Shaping a nanobody against a DUF2007 domain

A binder at this site has to meet several kinds of chemistry at once. Acidic side chains and exposed backbone groups offer hydrogen bonds, while tyrosine rings and aliphatic side chains beside them offer nonpolar packing. The target is a DUF2007 domain-containing protein from Bacteroidales bacterium CF, and the binder is a 124-residue nanobody.

Target sequence: MDKWITILTSAYPQDILIPRSNLEANGIHTFLKDEFYNSVINIYPTSNVKLQVPEEEYQAAAEILTAAGYEILPKK

Starting nanobody: QVQLQQSGGGLVQAGGSLRLSCAASGRISSRFPAGWFRQAPGKEREFVGGITAITSTTTYADSVRGRFTISRDDAKATVYLQMNSLKPEDTAVYYCATLSIAYRNMETAPYNIWGQGTQVTVSS

In silico complex, binder last:
């Protein structure tokens, strides 16, 4: 099964823009996944915007984001 | 938005202990990355220690290493600073700080959310 792996999250989509741009500039495919709490209802949000990459590109993405200072989520 | 509510400070004798709390509310993960800072009167704010969000890796300034411990309780969205073997030079206002994305180096992380500060006074 192929799949997209979450590598970073934030409650604020603007915090994801820089790391997403960094990945795409390095040829990594990305997808932003919003949970309904974050994107529709801004009351007591407990969900995060998820920056996702293809499973096969996860290791390269992890190296790029770690070098930029982020603490990335482990592969699942 | 996001608020960090601090508590637990006060007056303590040298050699004593205090535990500071930093509770987050609002639009932030209950497992948030945190830094602790302190500022004595007339001095620049300095890093005390931090804890990363994902691995809970802790780091400490040399002046407090071995005496201070950072921990977290994710169910309460709270980070703690346990201060043991307190010295008069630990007297300061202590601040907790966070940011909305996980970072590895908590000393230099770009904190944009700060608690209100808690006075700690250590008497001889």
């Amino acid at each position: 099964m192929d799949k997209w792996i979450t590598i970073l999250t934030s409650a604020y989509p603007q915090d994801i823009l820089i790391p997403r741009s960094n990945l795409e500039a390095n040829g990594i495919h990305t997808f932003l996944k919003d949970e309904f709490y974050n994107s529709v209802i801004n009351i007591y949000p407990t969900s995060n915007v998820k920056l996702q990459v293809p499973e096969e590109e996860y290791q390269a993405a992890a190296e790029i984001l770690t070098a930029a200072g982020y603490e990335i989520l482990p592969k699942k | 938005q996001v608020q960090l509510q601090q508590s637990g400070g006060g007056l303590v004798q040298a050699g004593g202990s205090l535990r500071l709390s930093c509770a987050a509310s609002g639009r932030i993960s209950s497992r948030f990355p945190a830094g602790w800072f302190r500022q004595a009167p007339g001095k620049e704010r300095e890093f005390v220690g931090g804890i990363t969000a994902i691995t809970s890796t802790t780091t400490y300034a040399d002046s407090v290493r071995g005496r201070f411990t950072i921990s977290r309780d994710d169910a309460k969205a709270t980070v703690y600073l346990q201060m043991n073997s307190l010295k008069p030079e630990d007297t300061a206002v202590y601040y907790c700080a966070t940011l909305s994305i996980a970072y590895r180096n908590m000393e230099t992380a770009p904190y944009n959310i700060w608690g209100q500060g808690t006075q700690v006074t250590v008497s001889s």

Every structure and outcome here comes from computation, and none from an assay. Residues are numbered sequentially along each chain, not by an antibody scheme. At the start, the binder's CDR1 loop meets target Ala11 and Tyr12, CDR2 gathers around target Glu71, and CDR3 stretches between these patches. All edits are to the binder, and each design is compared with the baseline, the best design so far.

Q: Which is predicted to bind more strongly, the baseline or a design with serine 100 to tyrosine and tyrosine 103 to phenylalanine?

A: The baseline does. In CDR3, Ser100 hydrogen bonds to target Asp15, whereas Tyr100 only packs against it, and binder Arg27 loses a backbone hydrogen bond to target Tyr12. Phe103 keeps the old contacts with target Gly69 and Tyr70. Bulk at 100 is a plausible cause, though the edits are not separated.

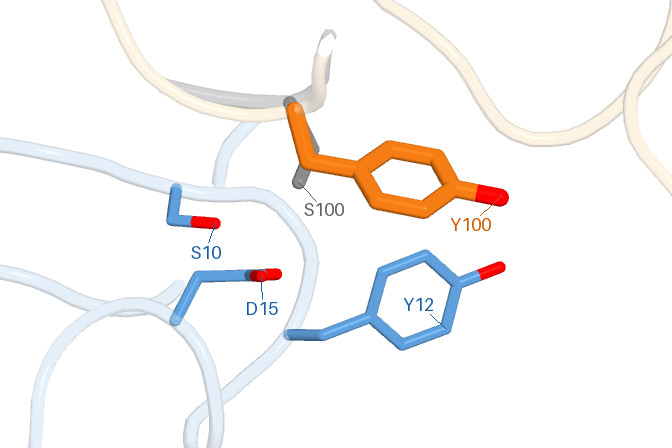
Serine 100 to tyrosine near target Ser10, Tyr12 and Asp15, with the old side chain gray, the new one orange and target residues blue. Here and below, any dashes link polar atoms that lie close in one sampled model; some don't hold up in repeat predictions, and the text doesn't count them.

Q: What is the verdict on arginine 104 to lysine?

A: Neutral, with predicted binding about unchanged. This CDR3 residue loses its side-chain hydrogen bond to the backbone of target Thr66, but keeps its backbone bond with target Gly69 and most of its packing. The arginine's extra bond seems to add little. The baseline stays.

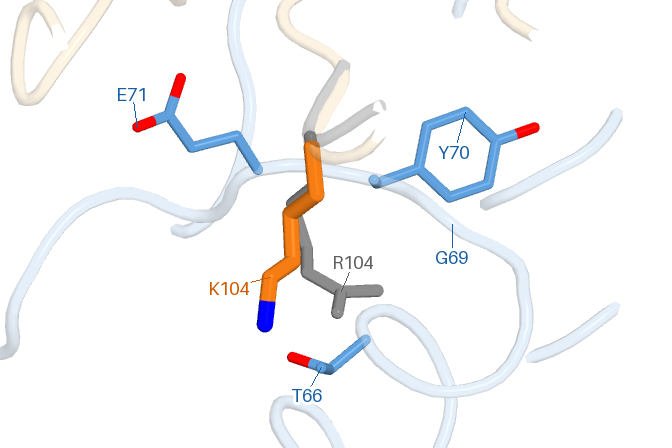
Arginine 104 to lysine beside target Thr66, Gly69, Tyr70 and Glu71.

Q: What affinity change is expected from alanine 53 to methionine, serine 100 to arginine and tyrosine 103 to glutamate?

A: A large decrease. The baseline's Ala53 in CDR2 bonds through its backbone to target Glu71, Ser100 bonds to target Asp15, and Tyr103 lies against target Tyr70. The variant cannot be placed reliably, so its contacts are unknown and no single edit can be blamed.

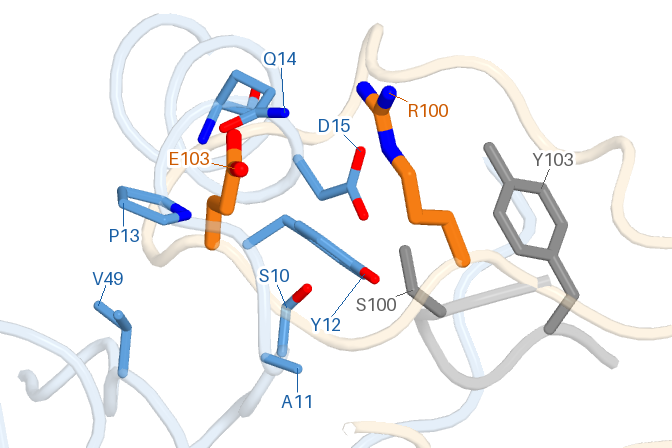
Serine 100 to arginine and tyrosine 103 to glutamate, laid onto the earlier pose, with target Ser10, Tyr12 and Asp15 among the residues drawn.

Q: What happens to binding with isoleucine 54 to valine?

A: It is predicted to improve, and Val54 enters the baseline. This CDR2 residue keeps its backbone hydrogen bond to target Glu71 and its packing on Glu71 and Leu73, giving up only target Ile72. The shorter branched side chain may fit more easily, but the contacts do not explain the gain.

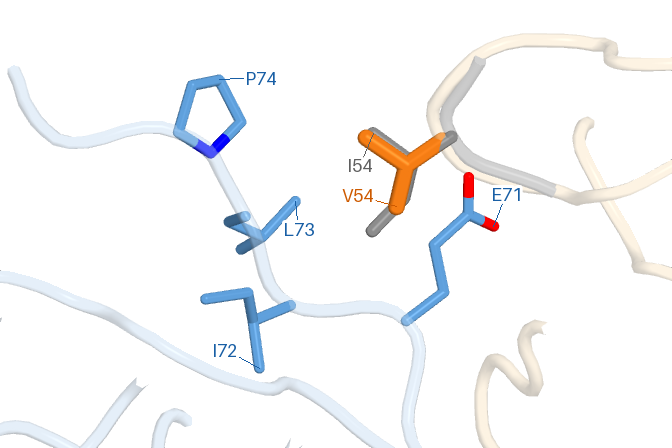
Isoleucine 54 to valine beside target Glu71, Ile72 and Leu73.

Q: Do threonine 55 to asparagine and isoleucine 101 to tyrosine improve the design?

A: No, the prediction is a large regression. Asn55 in CDR2 preserves both hydrogen bonds to target Glu71. In CDR3, Tyr101 adds target Asp15 to the isoleucine's contact with target Tyr70, but binder Tyr103 loses its hold on Tyr70. The new ring may be crowding its neighbour, although the asparagine could also contribute.

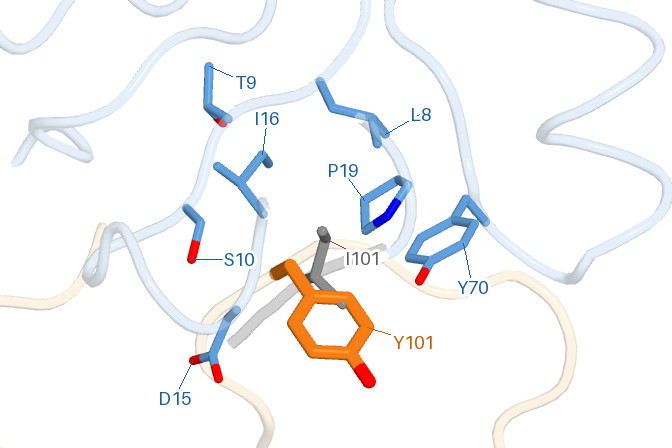
Isoleucine 101 to tyrosine among target Leu8, Asp15, Pro19 and Tyr70.

Q: Does isoleucine 101 to phenylalanine leave affinity intact?

A: No, predicted affinity drops sharply. Phe101 packs on target Asp15 and Tyr70, and binder Tyr103 again loses Tyr70, while Val54 loses target Leu73. New hydrogen bonds from binder Val2 and Ser100 do not compensate. A ring without a hydroxyl is enough to do the harm, which suggests a problem of size or shape.

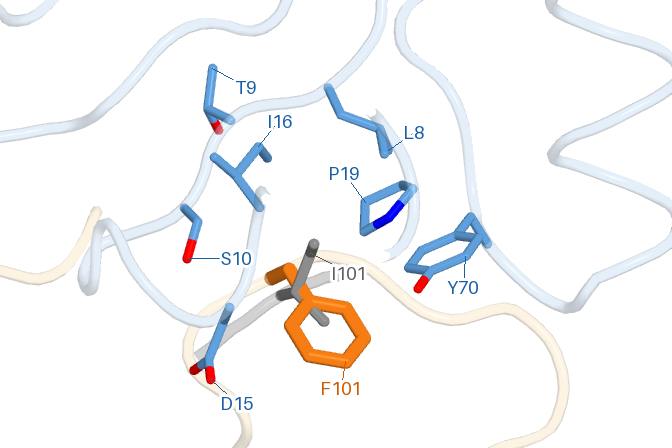
Isoleucine 101 to phenylalanine among target Leu8, Asp15, Pro19 and Tyr70.

Q: How does arginine 104 to threonine rank against the baseline?

A: They look equivalent in the prediction, so the baseline stays. Thr104 no longer reaches target Thr66 or Tyr70, but keeps the backbone bond with target Gly69 and adds a side-chain bond to that residue's backbone. Neither length nor positive charge appears necessary here.

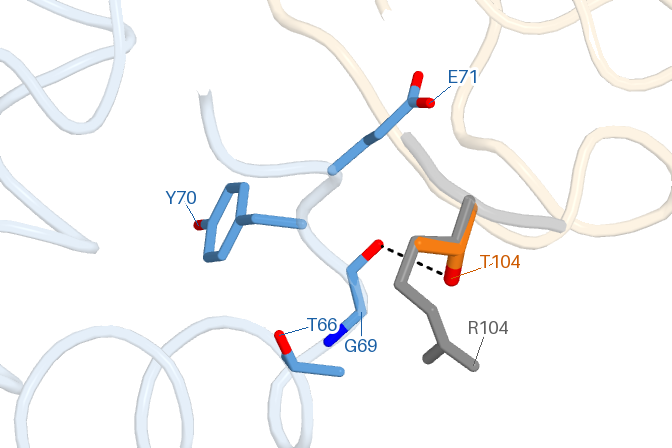
Arginine 104 to threonine beside target Thr66, Gly69, Tyr70 and Glu71.

Q: What is the verdict on threonine 55 to serine, isoleucine 101 to threonine and tyrosine 103 to threonine?

A: Unfavourable, with much weaker predicted binding. In the baseline, Thr55 bonds to target Glu71, while Ile101 and Tyr103 both pack on target Tyr70. The variant has no dependable binding position. Replacing two large packing side chains with small polar ones may remove too much, but that is an inference from three simultaneous edits.

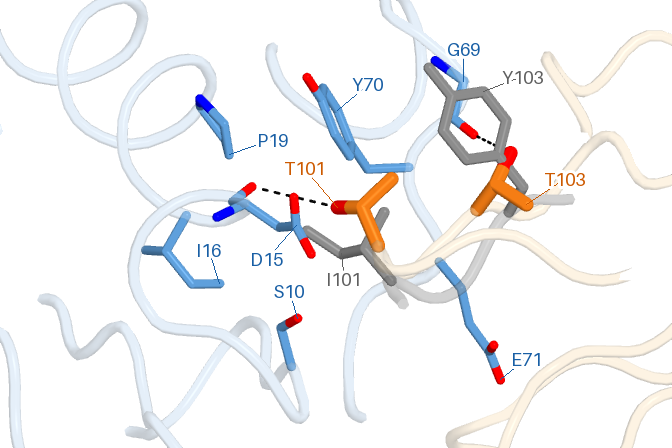
Isoleucine 101 to threonine and tyrosine 103 to threonine, with target Asp15, Pro19, Gly69 and Tyr70.

Q: What affinity change is expected from isoleucine 28 to methionine and serine 100 to glycine?

A: An increase, and both edits join the baseline. In CDR1, Met28 packs on target Thr46, which the isoleucine only grazes. Gly100 gives up the serine's contacts with target Ser10, Tyr12 and Asp15 and forms a backbone bond with target Ala11. Binder Ile101 gains target Ser10, and Val2 bonds to target Tyr12. Either edit could be responsible, but the bond from 100 to Asp15 is evidently dispensable here.

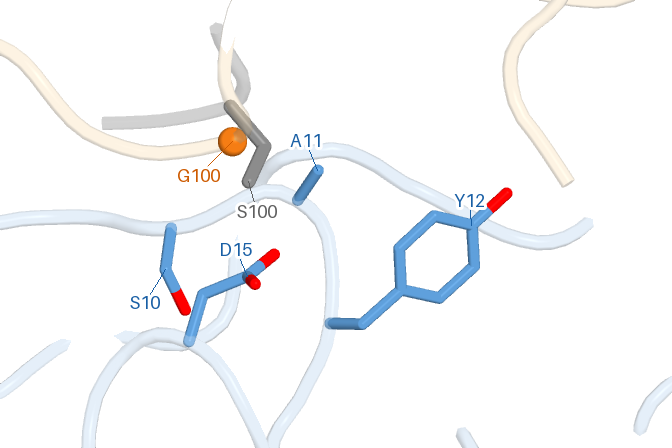
Serine 100 to glycine near target Ser10, Ala11, Tyr12 and Asp15.

Q: What happens to binding with valine 54 to glutamate and arginine 104 to asparagine?

A: It is predicted to get much weaker. Glu54 keeps the valine's contacts, but brings a negative charge next to target Glu71. Asn104 loses target Thr66, retains the Gly69 bond and adds one to the backbone of target Tyr70. Since 104 tolerates lysine and threonine, repulsion at 54 is the likelier cause, though it is not tested alone.

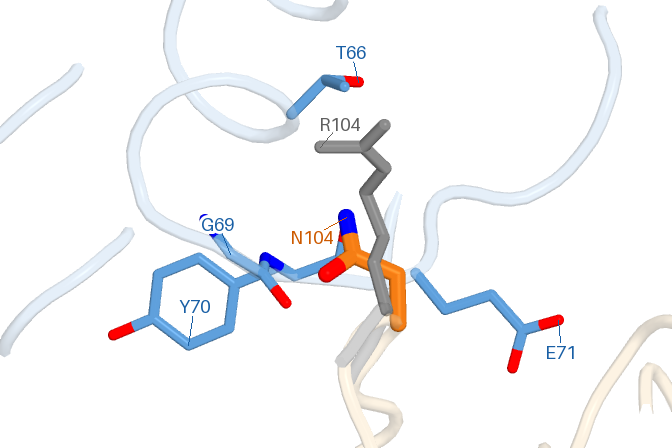
Arginine 104 to asparagine beside target Thr66, Gly69, Tyr70 and Glu71.

Q: Do methionine 28 to threonine, leucine 99 to proline and glycine 100 to serine improve the design?

A: Yes, an improvement is predicted, and all three are carried forward. Thr28 lets go of target Thr46. The restored Ser100 keeps the backbone bond with target Ala11 and regains Tyr12 packing and the Asp15 hydrogen bond. Binder Asn112 also bonds to Asp15, and Ile101 gains target Leu8 and Pro19, although Val2, Val54 and Ala102 each lose a contact. Neither leucine nor proline at 99 makes steady contact, so proline might act by stiffening CDR3, but the credit cannot be divided.

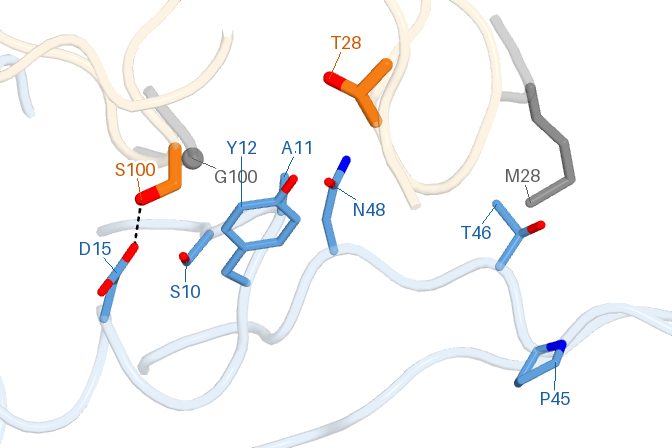
Glycine 100 to serine and methionine 28 to threonine, with target Ala11, Tyr12, Asp15 and Thr46.

Q: Do serine 29 to aspartate and arginine 104 to lysine leave affinity intact?

A: Yes, predicted affinity is about the same, and the baseline stays. Asp29 in CDR1 makes a hydrogen bond to target Asn48 where the serine has no lasting contact. Lys104 again drops the bond to target Thr66. As lysine alone is neutral earlier, the new bond probably adds little.

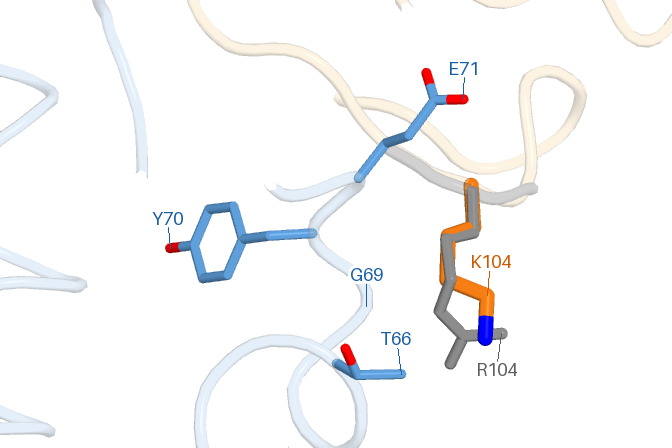
Arginine 104 to lysine with target Thr66, Gly69, Tyr70 and Glu71.

Q: Which is predicted to bind more strongly, the baseline or isoleucine 113 to methionine?

A: Neither, so the isoleucine stays. Both side chains pack on target Tyr12 from the end of CDR3, and the variant also restores binder Ala102's packing on target Glu71. This ring seems to accept either nonpolar partner.

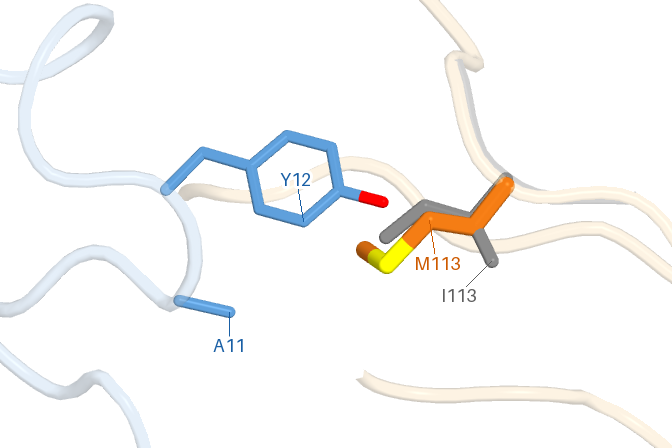
Isoleucine 113 to methionine beside target Ala11 and Tyr12.

Q: What is the verdict on serine 100 to phenylalanine?

A: Unfavourable, with weaker predicted binding. Phe100 keeps the backbone bond with target Ala11 and packs on Ala11, Tyr12 and Asp15. However, Asp15 loses its hydrogen bonds from both 100 and binder Asn112, while Ile101 loses target Pro19 and Ile113 loses target Tyr12. Given that glycine is tolerated, bulk explains this better than the missing hydroxyl alone.

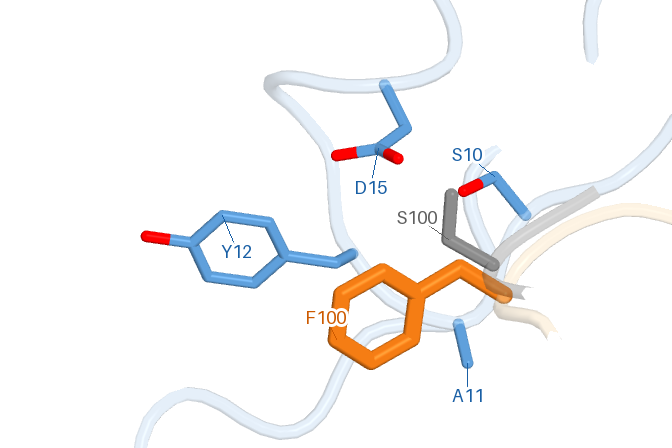
Serine 100 to phenylalanine near target Ser10, Ala11, Tyr12 and Asp15.

Q: What affinity change is expected from arginine 27 to lysine and tyrosine 103 to glycine?

A: A large decrease, and the binder shifts on the target. In this baseline Arg27 only brushes target Ala11, Ser47 and Asn48, and Lys27 only brushes target Pro45. Gly103 has no side chain to replace the tyrosine's packing on target Tyr70. That loss is the more plausible cause, though the edits come together.

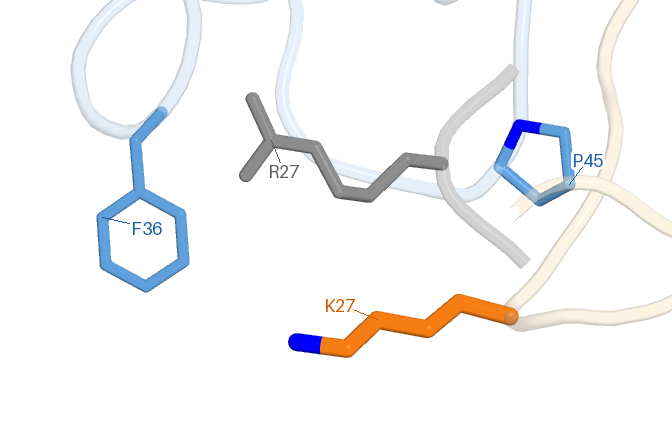
Arginine 27 to lysine, with the old binder laid onto the new pose, near target Phe36 and Pro45.

Q: What happens to binding with alanine 102 to glycine?

A: It is predicted to get much weaker. The backbone bond between this CDR3 residue and target Glu71 survives, and the only contact lost is binder Ile113 on target Tyr12. That hardly explains so large an effect. Glycine may loosen the loop or leave a gap where the methyl group sits.

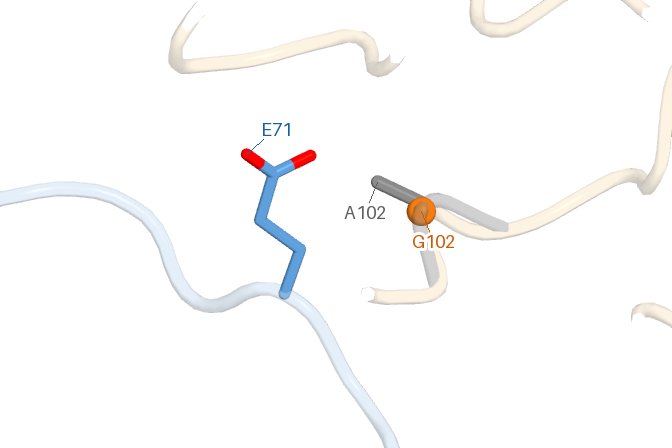
Alanine 102 to glycine beside target Glu71.

Q: Do serine 100 to leucine, isoleucine 101 to valine and alanine 102 to lysine improve the design?

A: No, a large regression is predicted. Leu100 loses the bonds to target Ala11 and Asp15, and binder Asn112 also loses Asp15. Val101 no longer reaches target Ser10, Ile16 or Pro19. Lys102 adds a hydrogen bond to target Thr9 and packs on Glu71, but this does not make up for the rest. Bulk at 100 and thinner packing at 101 may both contribute.

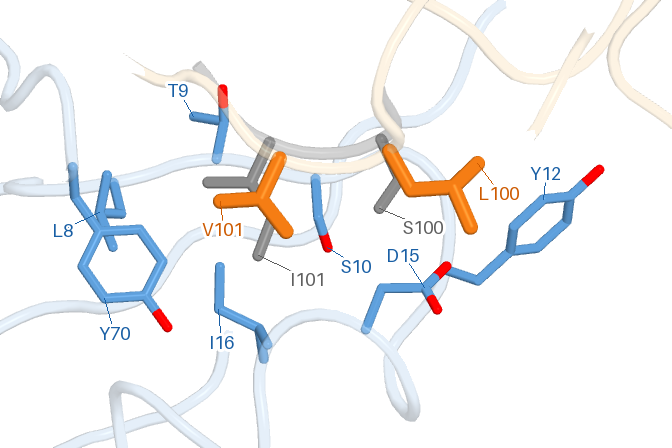
Isoleucine 101 to valine and serine 100 to leucine, with target Leu8, Ser10, Tyr12, Asp15 and Ile16.

The best design differs from the start by isoleucine 28 to threonine, isoleucine 54 to valine and leucine 99 to proline. It is predicted to bind far better than the starting nanobody, with a confidently modelled interface.

Final nanobody: QVQLQQSGGGLVQAGGSLRLSCAASGRTSSRFPAGWFRQAPGKEREFVGGITAVTSTTTYADSVRGRFTISRDDAKATVYLQMNSLKPEDTAVYYCATPSIAYRNMETAPYNIWGQGTQVTVSS

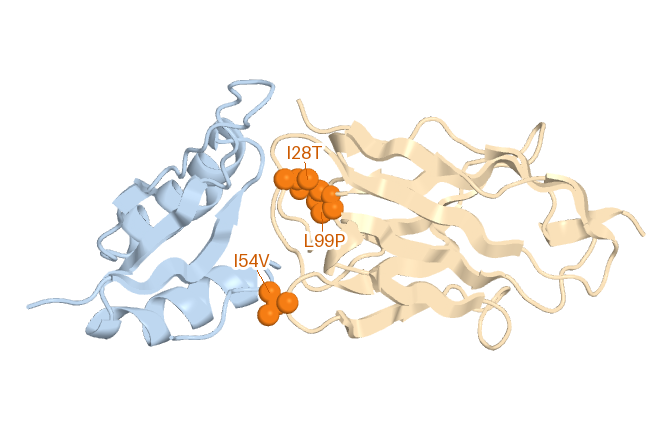
The whole final complex, with the target pale blue, the binder pale orange and the side chains that differ from the start as orange spheres.

The predictions favor an interface carried by binder positions 100 to 104 in CDR3 and 52 to 55 in CDR2. Position 100 should be small, with serine able to join Asn112 in bonding to target Asp15. Position 101 suits isoleucine, which packs among target Leu8, Ser10, Asp15, Ile16, Pro19 and Tyr70. Alanine is favored at 102, and probably an aromatic ring at 103 against target Tyr70. Position 104 keeps its backbone bond with target Gly69 and accepts arginine, lysine or threonine, while either isoleucine or methionine at 113 covers target Tyr12.

In CDR2, the predictions favor valine at 54 within a stretch that hydrogen bonds to target Glu71 through its backbone and through Thr52 and Thr55. They argue against bulk at 100, rings at 101 and glycine at 102. With less certainty, since these edits come only in combination, they also disfavor shrinking 101 or 103 and placing an acid at 54.